Designing a minibinder against a Paenibacillaceae PIN domain protein

An arginine on one of the target's helices stands out at this site, meeting both helices of the starting binder right beside a patch of leucines and isoleucines. The target is a PIN domain-containing protein from Paenibacillaceae, possibly just one domain of it, and the binder has 69 residues.

Target: MTRNHSGYLFDSNIVIAILDNDHAAVKLVRQAQEEQRRIFFSTITECEVLSGVKHNQFLIAERLFSPRHMIHVDSAVSRKAASMQSEQRSKGRKIKTPDALIIATASTANLVLVSRDSDMNFVTNEYGMTLLKI

Starting binder: MKKKKKLEFKNPNGEKFTIPIDPDTEFDDARLLITINFAKQSSKEEFLKQVDKAEKKVKKELKKLRELQ

A model of the two together, with the target as the first chain:
Amino acid sequence: MTRNHSGYLFDSNIVIAILDNDHAAVKLVRQAQEEQRRIFFSTITECEVLSGVKHNQFLIAERLFSPRHMIHVDSAVSRKAASMQSEQRSKGRKIKTPDALIIATASTANLVLVSRDSDMNFVTNEYGMTLLKI
Amino acid sequence: MKKKKKLEFKNPNGEKFTIPIDPDTEFDDARLLITINFAKQSSKEEFLKQVDKAEKKVKKELKKLRELQ
Repeated sequence: MTRNHSGYLFDSNIVIAILDNDHAAVKLVRQAQEEQRRIFFSTITECEVLSGVKHNQFLIAERLFSPRHMIHVDSAVSRKAASMQSEQRSKGRKIKTPDALIIATASTANLVLVSRDSDMNFVTNEYGMTLLKI
Repeated sequence: MKKKKKLEFKNPNGEKFTIPIDPDTEFDDARLLITINFAKQSSKEEFLKQVDKAEKKVKKELKKLRELQ
């Protein structure tokens, strides 16, 4: 199998938007399908989504998080997240640890970070990452 | 230029979607797309039935494609 483009790492807000049938999020999933891009999630996103969804969405959310789409937080990701948090704190930007771990996951795995969070715009210019906002 | 077979499905709203597959397609990628496209089901029981049916069809078609290669 050949994939022509980088895969996506969806953050929590994107997964929640999918569960709520948000038009932009659904369009992105179709686009990923057409472009043959794999979709991944951090275990941080799994925690945030499963702890936050309503009970009638829990089963559907749980099925999204199959093991082959999950990326675990290991020490390398954790250390990169810590470095990013420290660097950004010295510039006056506070990054919550879950966000830093998700950003570091995308960076380490060379994935396109997909987010609605305007607070993540710095990743492109400061870390050379690809950010796709919807 | 790889050509993928597009398996067609309908969600309960009557909207069609496709799952592209080829012999190299990982089942879990197709499974994710199935789950997302059926996520707006009105009941948990109907969601599980439709997802199970779609997953079985994808598994069967993937097996056929791999046997032809």

That arginine is the target's R63. All structures and outcomes here are computed, with each change judged from a predicted complex and nothing measured. Every mutation is in the binder, and each trial is compared with the running best, initially the starting design.

Trial 1. K4F+F47K changes a loop lysine that grazes target Q36 and a helix 2 phenylalanine lying against target I60 and R63. The result is a large predicted loss. The model cannot place the variant with confidence. A lysine facing an isoleucine and an arginine plausibly trades nonpolar contact for charge repulsion, though K4F may contribute too.

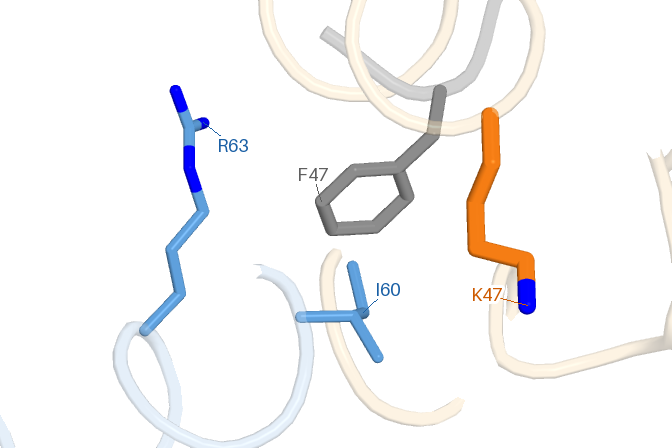
F47K near target I60 and R63, with the old side chain gray, the new one orange and the target's residues blue. These views use one predicted model apiece and draw its polar contacts as dashes; the text follows the consensus of the predictions, so the two can differ.

Trial 2. V51T alters a helix 2 valine that rests on target R63. The prediction is essentially unchanged, and the starting design stays. Threonine only brushes R63, while binder D22 picks up a hydrogen bond to target Q36. The valine's contact seems to matter little.

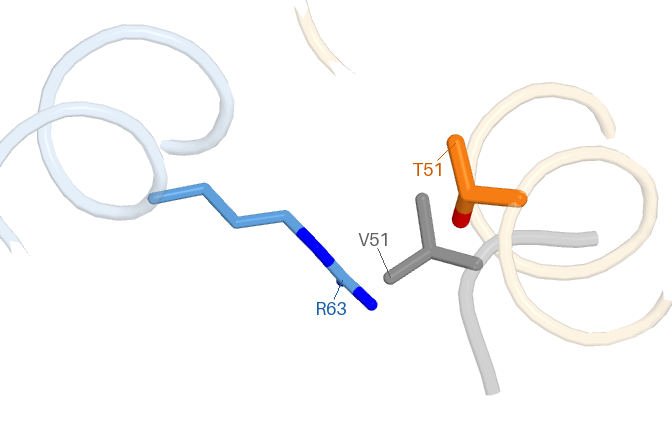
V51T beside target R63.

Trial 3. P20V+D28E replaces a strand 2 proline touching target Q33 and a helix 1 aspartate that forms a salt bridge with target R68 and a backbone hydrogen bond with target H69. The pair gives a predicted gain and becomes the running best. V20 makes a backbone hydrogen bond to Q33, perhaps because valine has the amide hydrogen that proline lacks. E28 gives up the salt bridge but still touches R68, keeps the H69 bond and reaches target S66. Binder D22 also bonds to target Q36. Either mutation could be responsible.

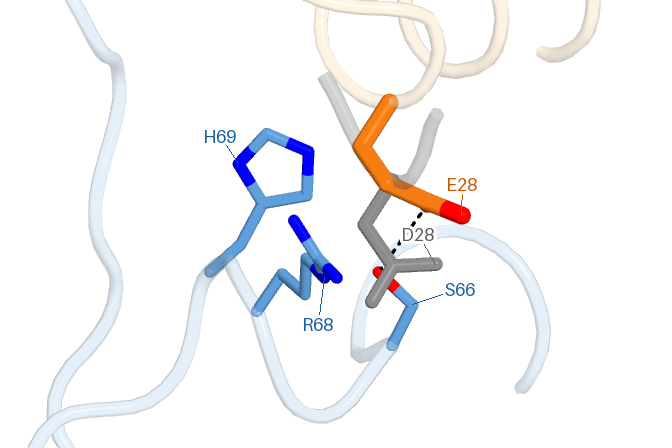
D28E with target S66, R68 and H69.

Trial 4. F47L+L48E acts on helix 2, where F47 now covers target L59, I60 and R63, and L48 leans on L59. A large predicted loss follows. L47 reaches only I60, E48 hardly meets L59 or R63, and binder A39 loses its contact with I60. A smaller side chain and a new charge probably leave this greasy patch poorly covered.

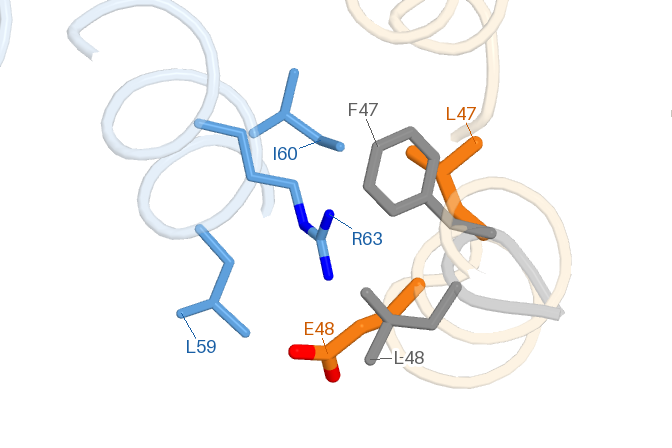
F47L+L48E facing target L59, I60 and R63.

Trial 5. K44A shortens a helix 2 lysine that lies against target L59. This one mutation produces a large predicted loss, with no dependable binding pose. Alanine may be too short to reach L59, or the position may prefer a polar residue, but one contact hardly explains so big an effect.

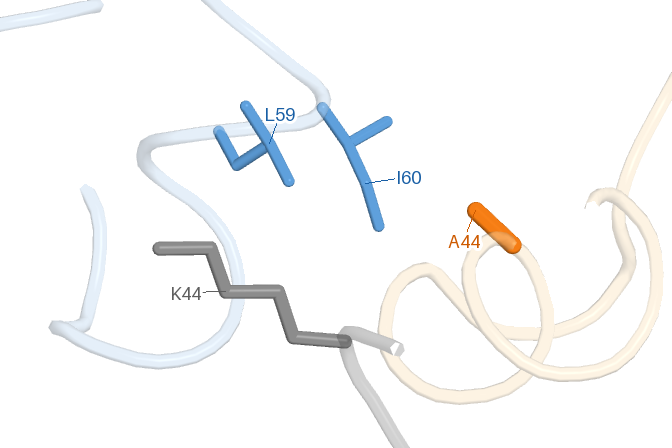
K44A, overlaid on the earlier design's pose, near target L59 and I60.

Trial 6. D29Y+L33S+F47M+V51W spans both helices. Binder D29 forms a salt bridge with target R38, and binder L33 touches target V29, R30 and Q33. F47 covers target L59, I60 and R63, while V51 just skims R63. Together they bring a large predicted loss. No reliable pose emerges. Removing both a charge pair and the phenyl ring is a plausible cause, but the four effects cannot be separated.

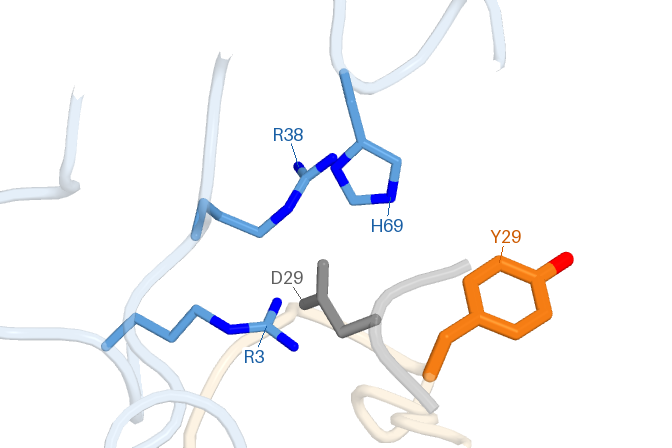
D29Y, superimposed on the earlier design's pose, with target R3, R38 and H69.

Trial 7. I36N+L48I changes a helix 1 isoleucine nestled among target I18, V26, V29 and L64, along with the helix 2 leucine on target L59. The outcome is a predicted loss. I48 still touches L59. N36 hydrogen bonds to the backbone of V26 and touches V26 and V29, but no longer reaches I18 or L64. Polar contacts also rearrange, with binder D29 replacing binder E26 as the salt bridge partner of target R68. The likelier culprit is the amide, a poor match for such nonpolar surroundings.

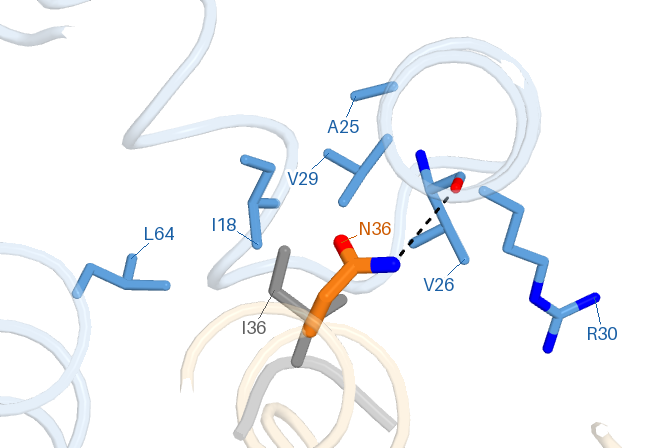
I36N among target I18, V26, V29 and L64.

Trial 8. N13E swaps a loop asparagine that has no stable contact with the target. It yields a predicted gain and is carried forward. E13 has no lasting contact either. Binder L32 shifts from target F41 toward target V29, and binder I36 loses target L64. These contacts do not explain the improvement.

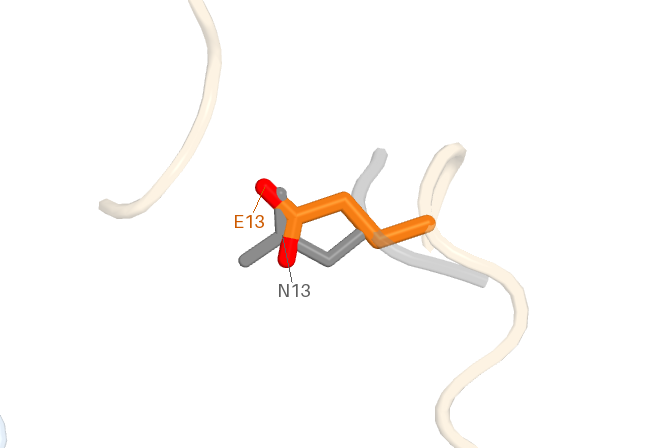
N13E, with no target residue close enough to draw.

Trial 9. K2E+F17E+N37Y+K44D changes three residues without persistent target contacts, in a loop, strand 2 and helix 1 respectively, plus the lysine on target L59. The set earns a predicted gain and is the new running best. E17 forms a salt bridge with target R30, and Y37 lies across target V26, V29 and R30 while hydrogen bonding to target Q33. E2 stays out of contact, and binder E13 now bonds to target N21. The new grip around R30 may be the reason, though no mutation is isolated. D44 still touches L59, so position 44 apparently needs neither lysine's length nor its positive charge.

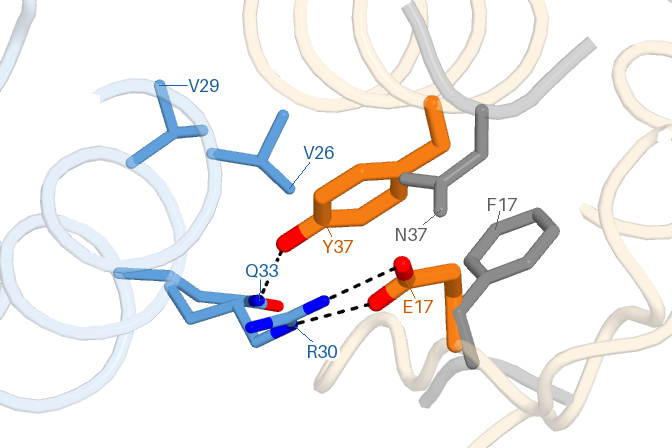
N37Y and F17E with target V26, V29, R30 and Q33.

Trial 10. R31Y+A39F replaces a helix 1 arginine that lies along target R63 and hydrogen bonds to its backbone despite their like charges, and a loop alanine that grazes target I18 and I60. This comes out as a predicted loss. Y31 keeps the backbone bond and adds contact with target S66, while F39 meets target L19 and I60. However, the pose shifts, and binder E13, T18 and E26 lose polar links to target N21, Q33 and R68. The two rings may be too bulky for the earlier fit.

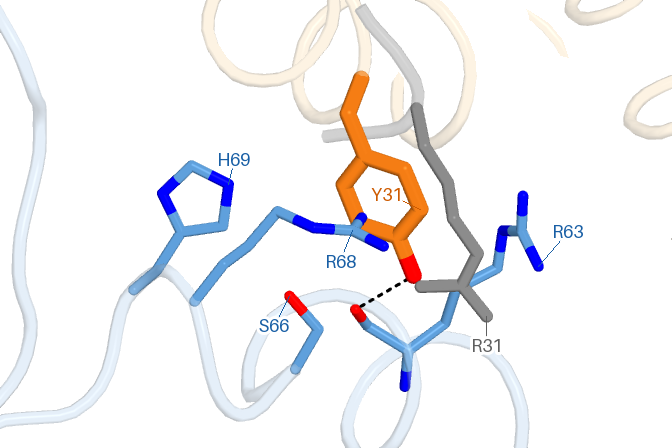
R31Y near target R63, S66, R68 and H69.

Trial 11. E13A+E28D+R31A+I36K involves the glutamate bonded to target N21, the glutamate at target R68 and H69, the arginine bonded to target R63, and the isoleucine on target I18, V29 and L64. The predicted loss is large, and the binder's placement becomes uncertain. E28D only restores the starting residue. Pushing a lysine into the nonpolar patch and removing R31's hydrogen bond are stronger suspects.

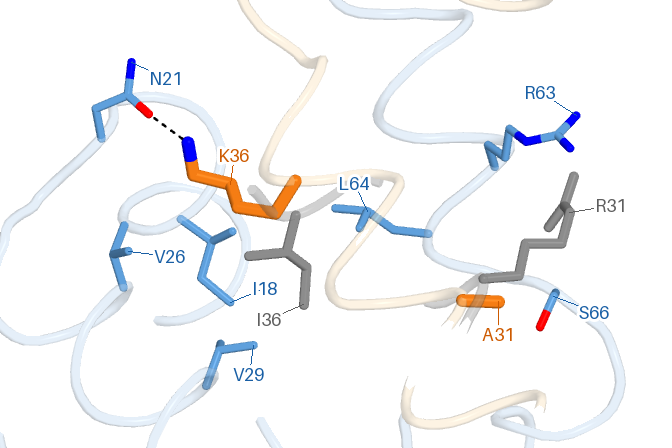
I36K and R31A with target I18, V29, R63 and L64.

Trial 12. K4R+L33A changes the loop lysine skimming target Q36 and the helix 1 leucine, which by now touches only target Q33. A predicted gain makes this the running best. R4 merely grazes target E34, and A33 keeps the Q33 contact. In strand 2, binder I19 now meets Q33, while binder V20 touches E34 and adds a backbone hydrogen bond to Q36. Some contacts lapse, including binder Y37's with target V26. The smaller alanine may let the strand settle against the target, although K4R could share the credit.

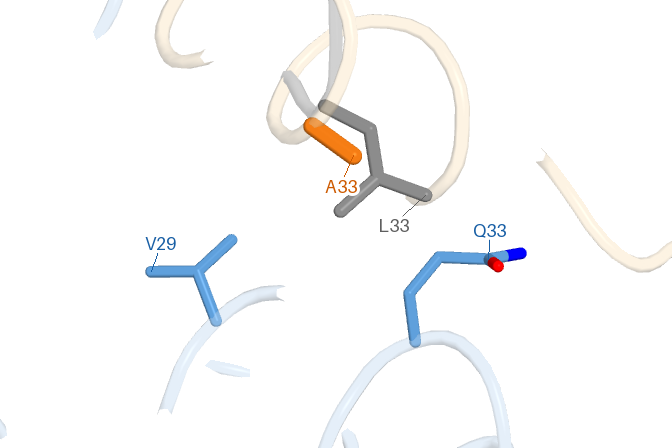
L33A beside target V29 and Q33.

Trial 13. E8K+E26K reverses two charges, one on strand 1 with no regular target contact and one in a loop, paired with target R68. The prediction holds level, so neither is kept. K8 remains out of contact, and K26 only brushes target R38. The lost salt bridge appears dispensable, perhaps because it is exposed to water.

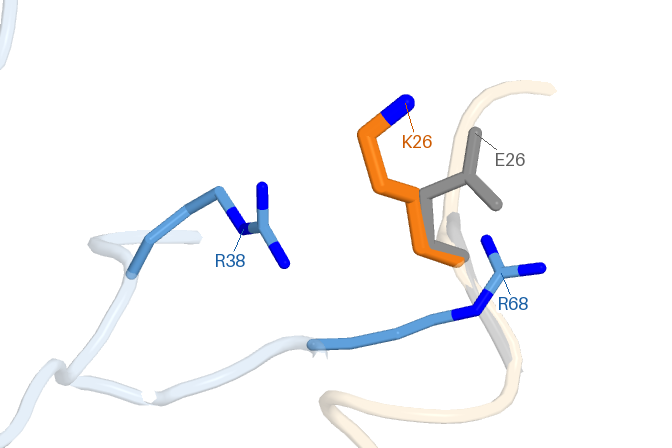
E26K near target R38 and R68.

Trial 14. E2M+Y37V+A39F+F47I changes a loop glutamate with no steady contact, the tyrosine on target R30, the alanine on target I60, and the phenylalanine over target L59, I60 and R63. The combination shows a large predicted loss. M2 touches target M1, V37 keeps R30, and F39 meets I60 and R63, but I47 has no stable target contact. Binder R31 and T35 lose their hydrogen bonds to R63, and a new salt bridge from binder D52 to R63 does not compensate. Disrupted packing around that arginine is the likely problem.

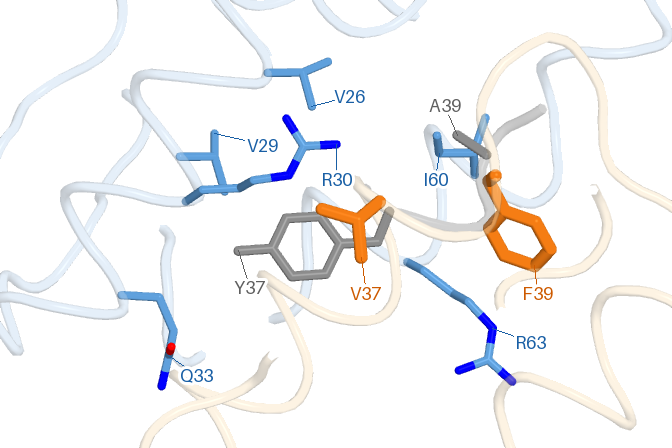
Y37V and A39F with target R30, I60 and R63.

Trial 15. K16I replaces a strand 2 lysine that makes no consistent target contact. There is no appreciable predicted change, and the running best stands. I16 also stays clear of the target, which probably explains the indifference, although binder E13 regains its bond to target N21.

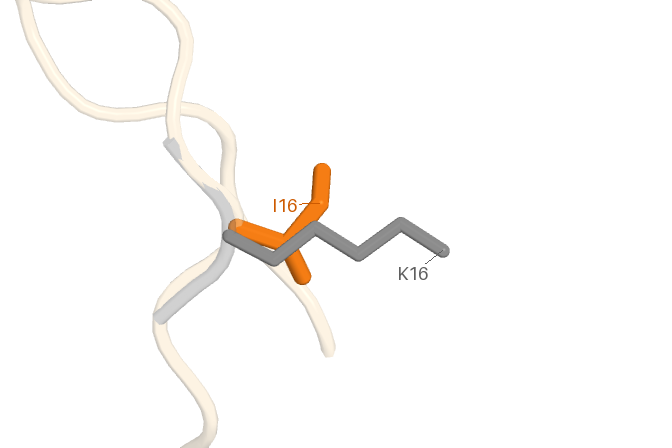
K16I, with no target residue near enough to show.

Trial 16. D24Y+T25N+E28G+R31Y alters residues that hydrogen bond to target R3, Q36, H69 and R63, respectively, the first two from the loop before helix 1. The result is a large predicted loss, with no trustworthy pose. The bonds at positions 24 and 28 involve backbone atoms and need not vanish on substitution, but glycine may loosen the helix while the other changes disturb the nearby polar contacts.

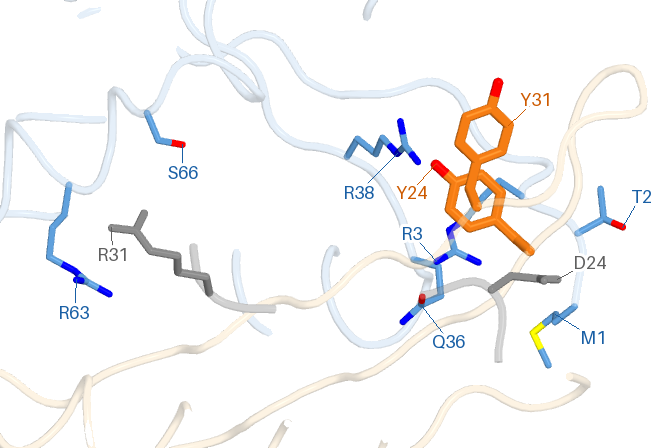
R31Y and D24Y, overlaid on the earlier design's pose, near target R3, R38, R63 and S66.

The overall best is the design from trial 12, which carries K2E+K4R+N13E+F17E+P20V+D28E+L33A+N37Y+K44D. It shows a large predicted gain over the start and has a confidently modelled interface.

Final binder: MEKRKKLEFKNPEGEKETIVIDPDTEFEDARLAITIYFAKQSSDEEFLKQVDKAEKKVKKELKKLRELQ

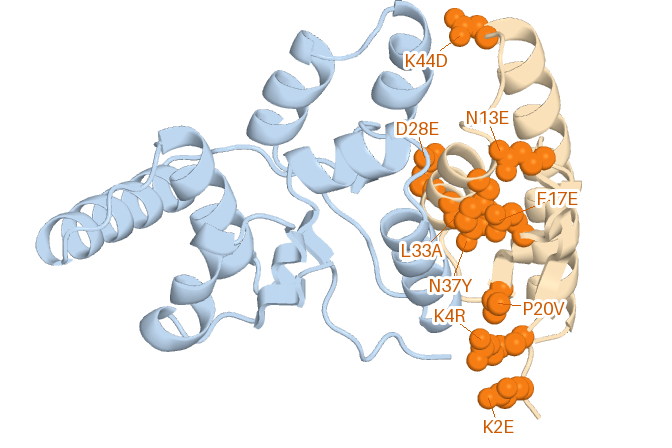
The final complex, with the target pale blue, the binder pale orange and side chains that differ from the start as orange spheres.

The predictions favor a nonpolar center: binder L32 on target I39, F41, L64 and H69, binder I36 on target I18, V29 and L64, and binder F47 and L48 on the target's L59 patch. Every variant replacing F47 or I36 loses, though always alongside other mutations. Target R63 is best served by keeping F47 against it and binder R31 and T35 hydrogen bonded to it.

Around that center, the favored design sets acids against target arginines, with binder E17 at R30, D22 at R3, D29 at R38 and E55 at R63, while binder E26's pairing with R68 looks optional. It also has glutamate at position 28, tyrosine at 37, a small residue at 33, and valine at 20 making backbone bonds to target Q33 and Q36. Binder positions 8, 16 and 51 tolerate the changes tried.

The predictions argue against alanine at binder position 44, where lysine and aspartate both work. With less certainty, they discourage polar side chains at 36, a charge at 47 or 48, and bulky rings at 31 or 39.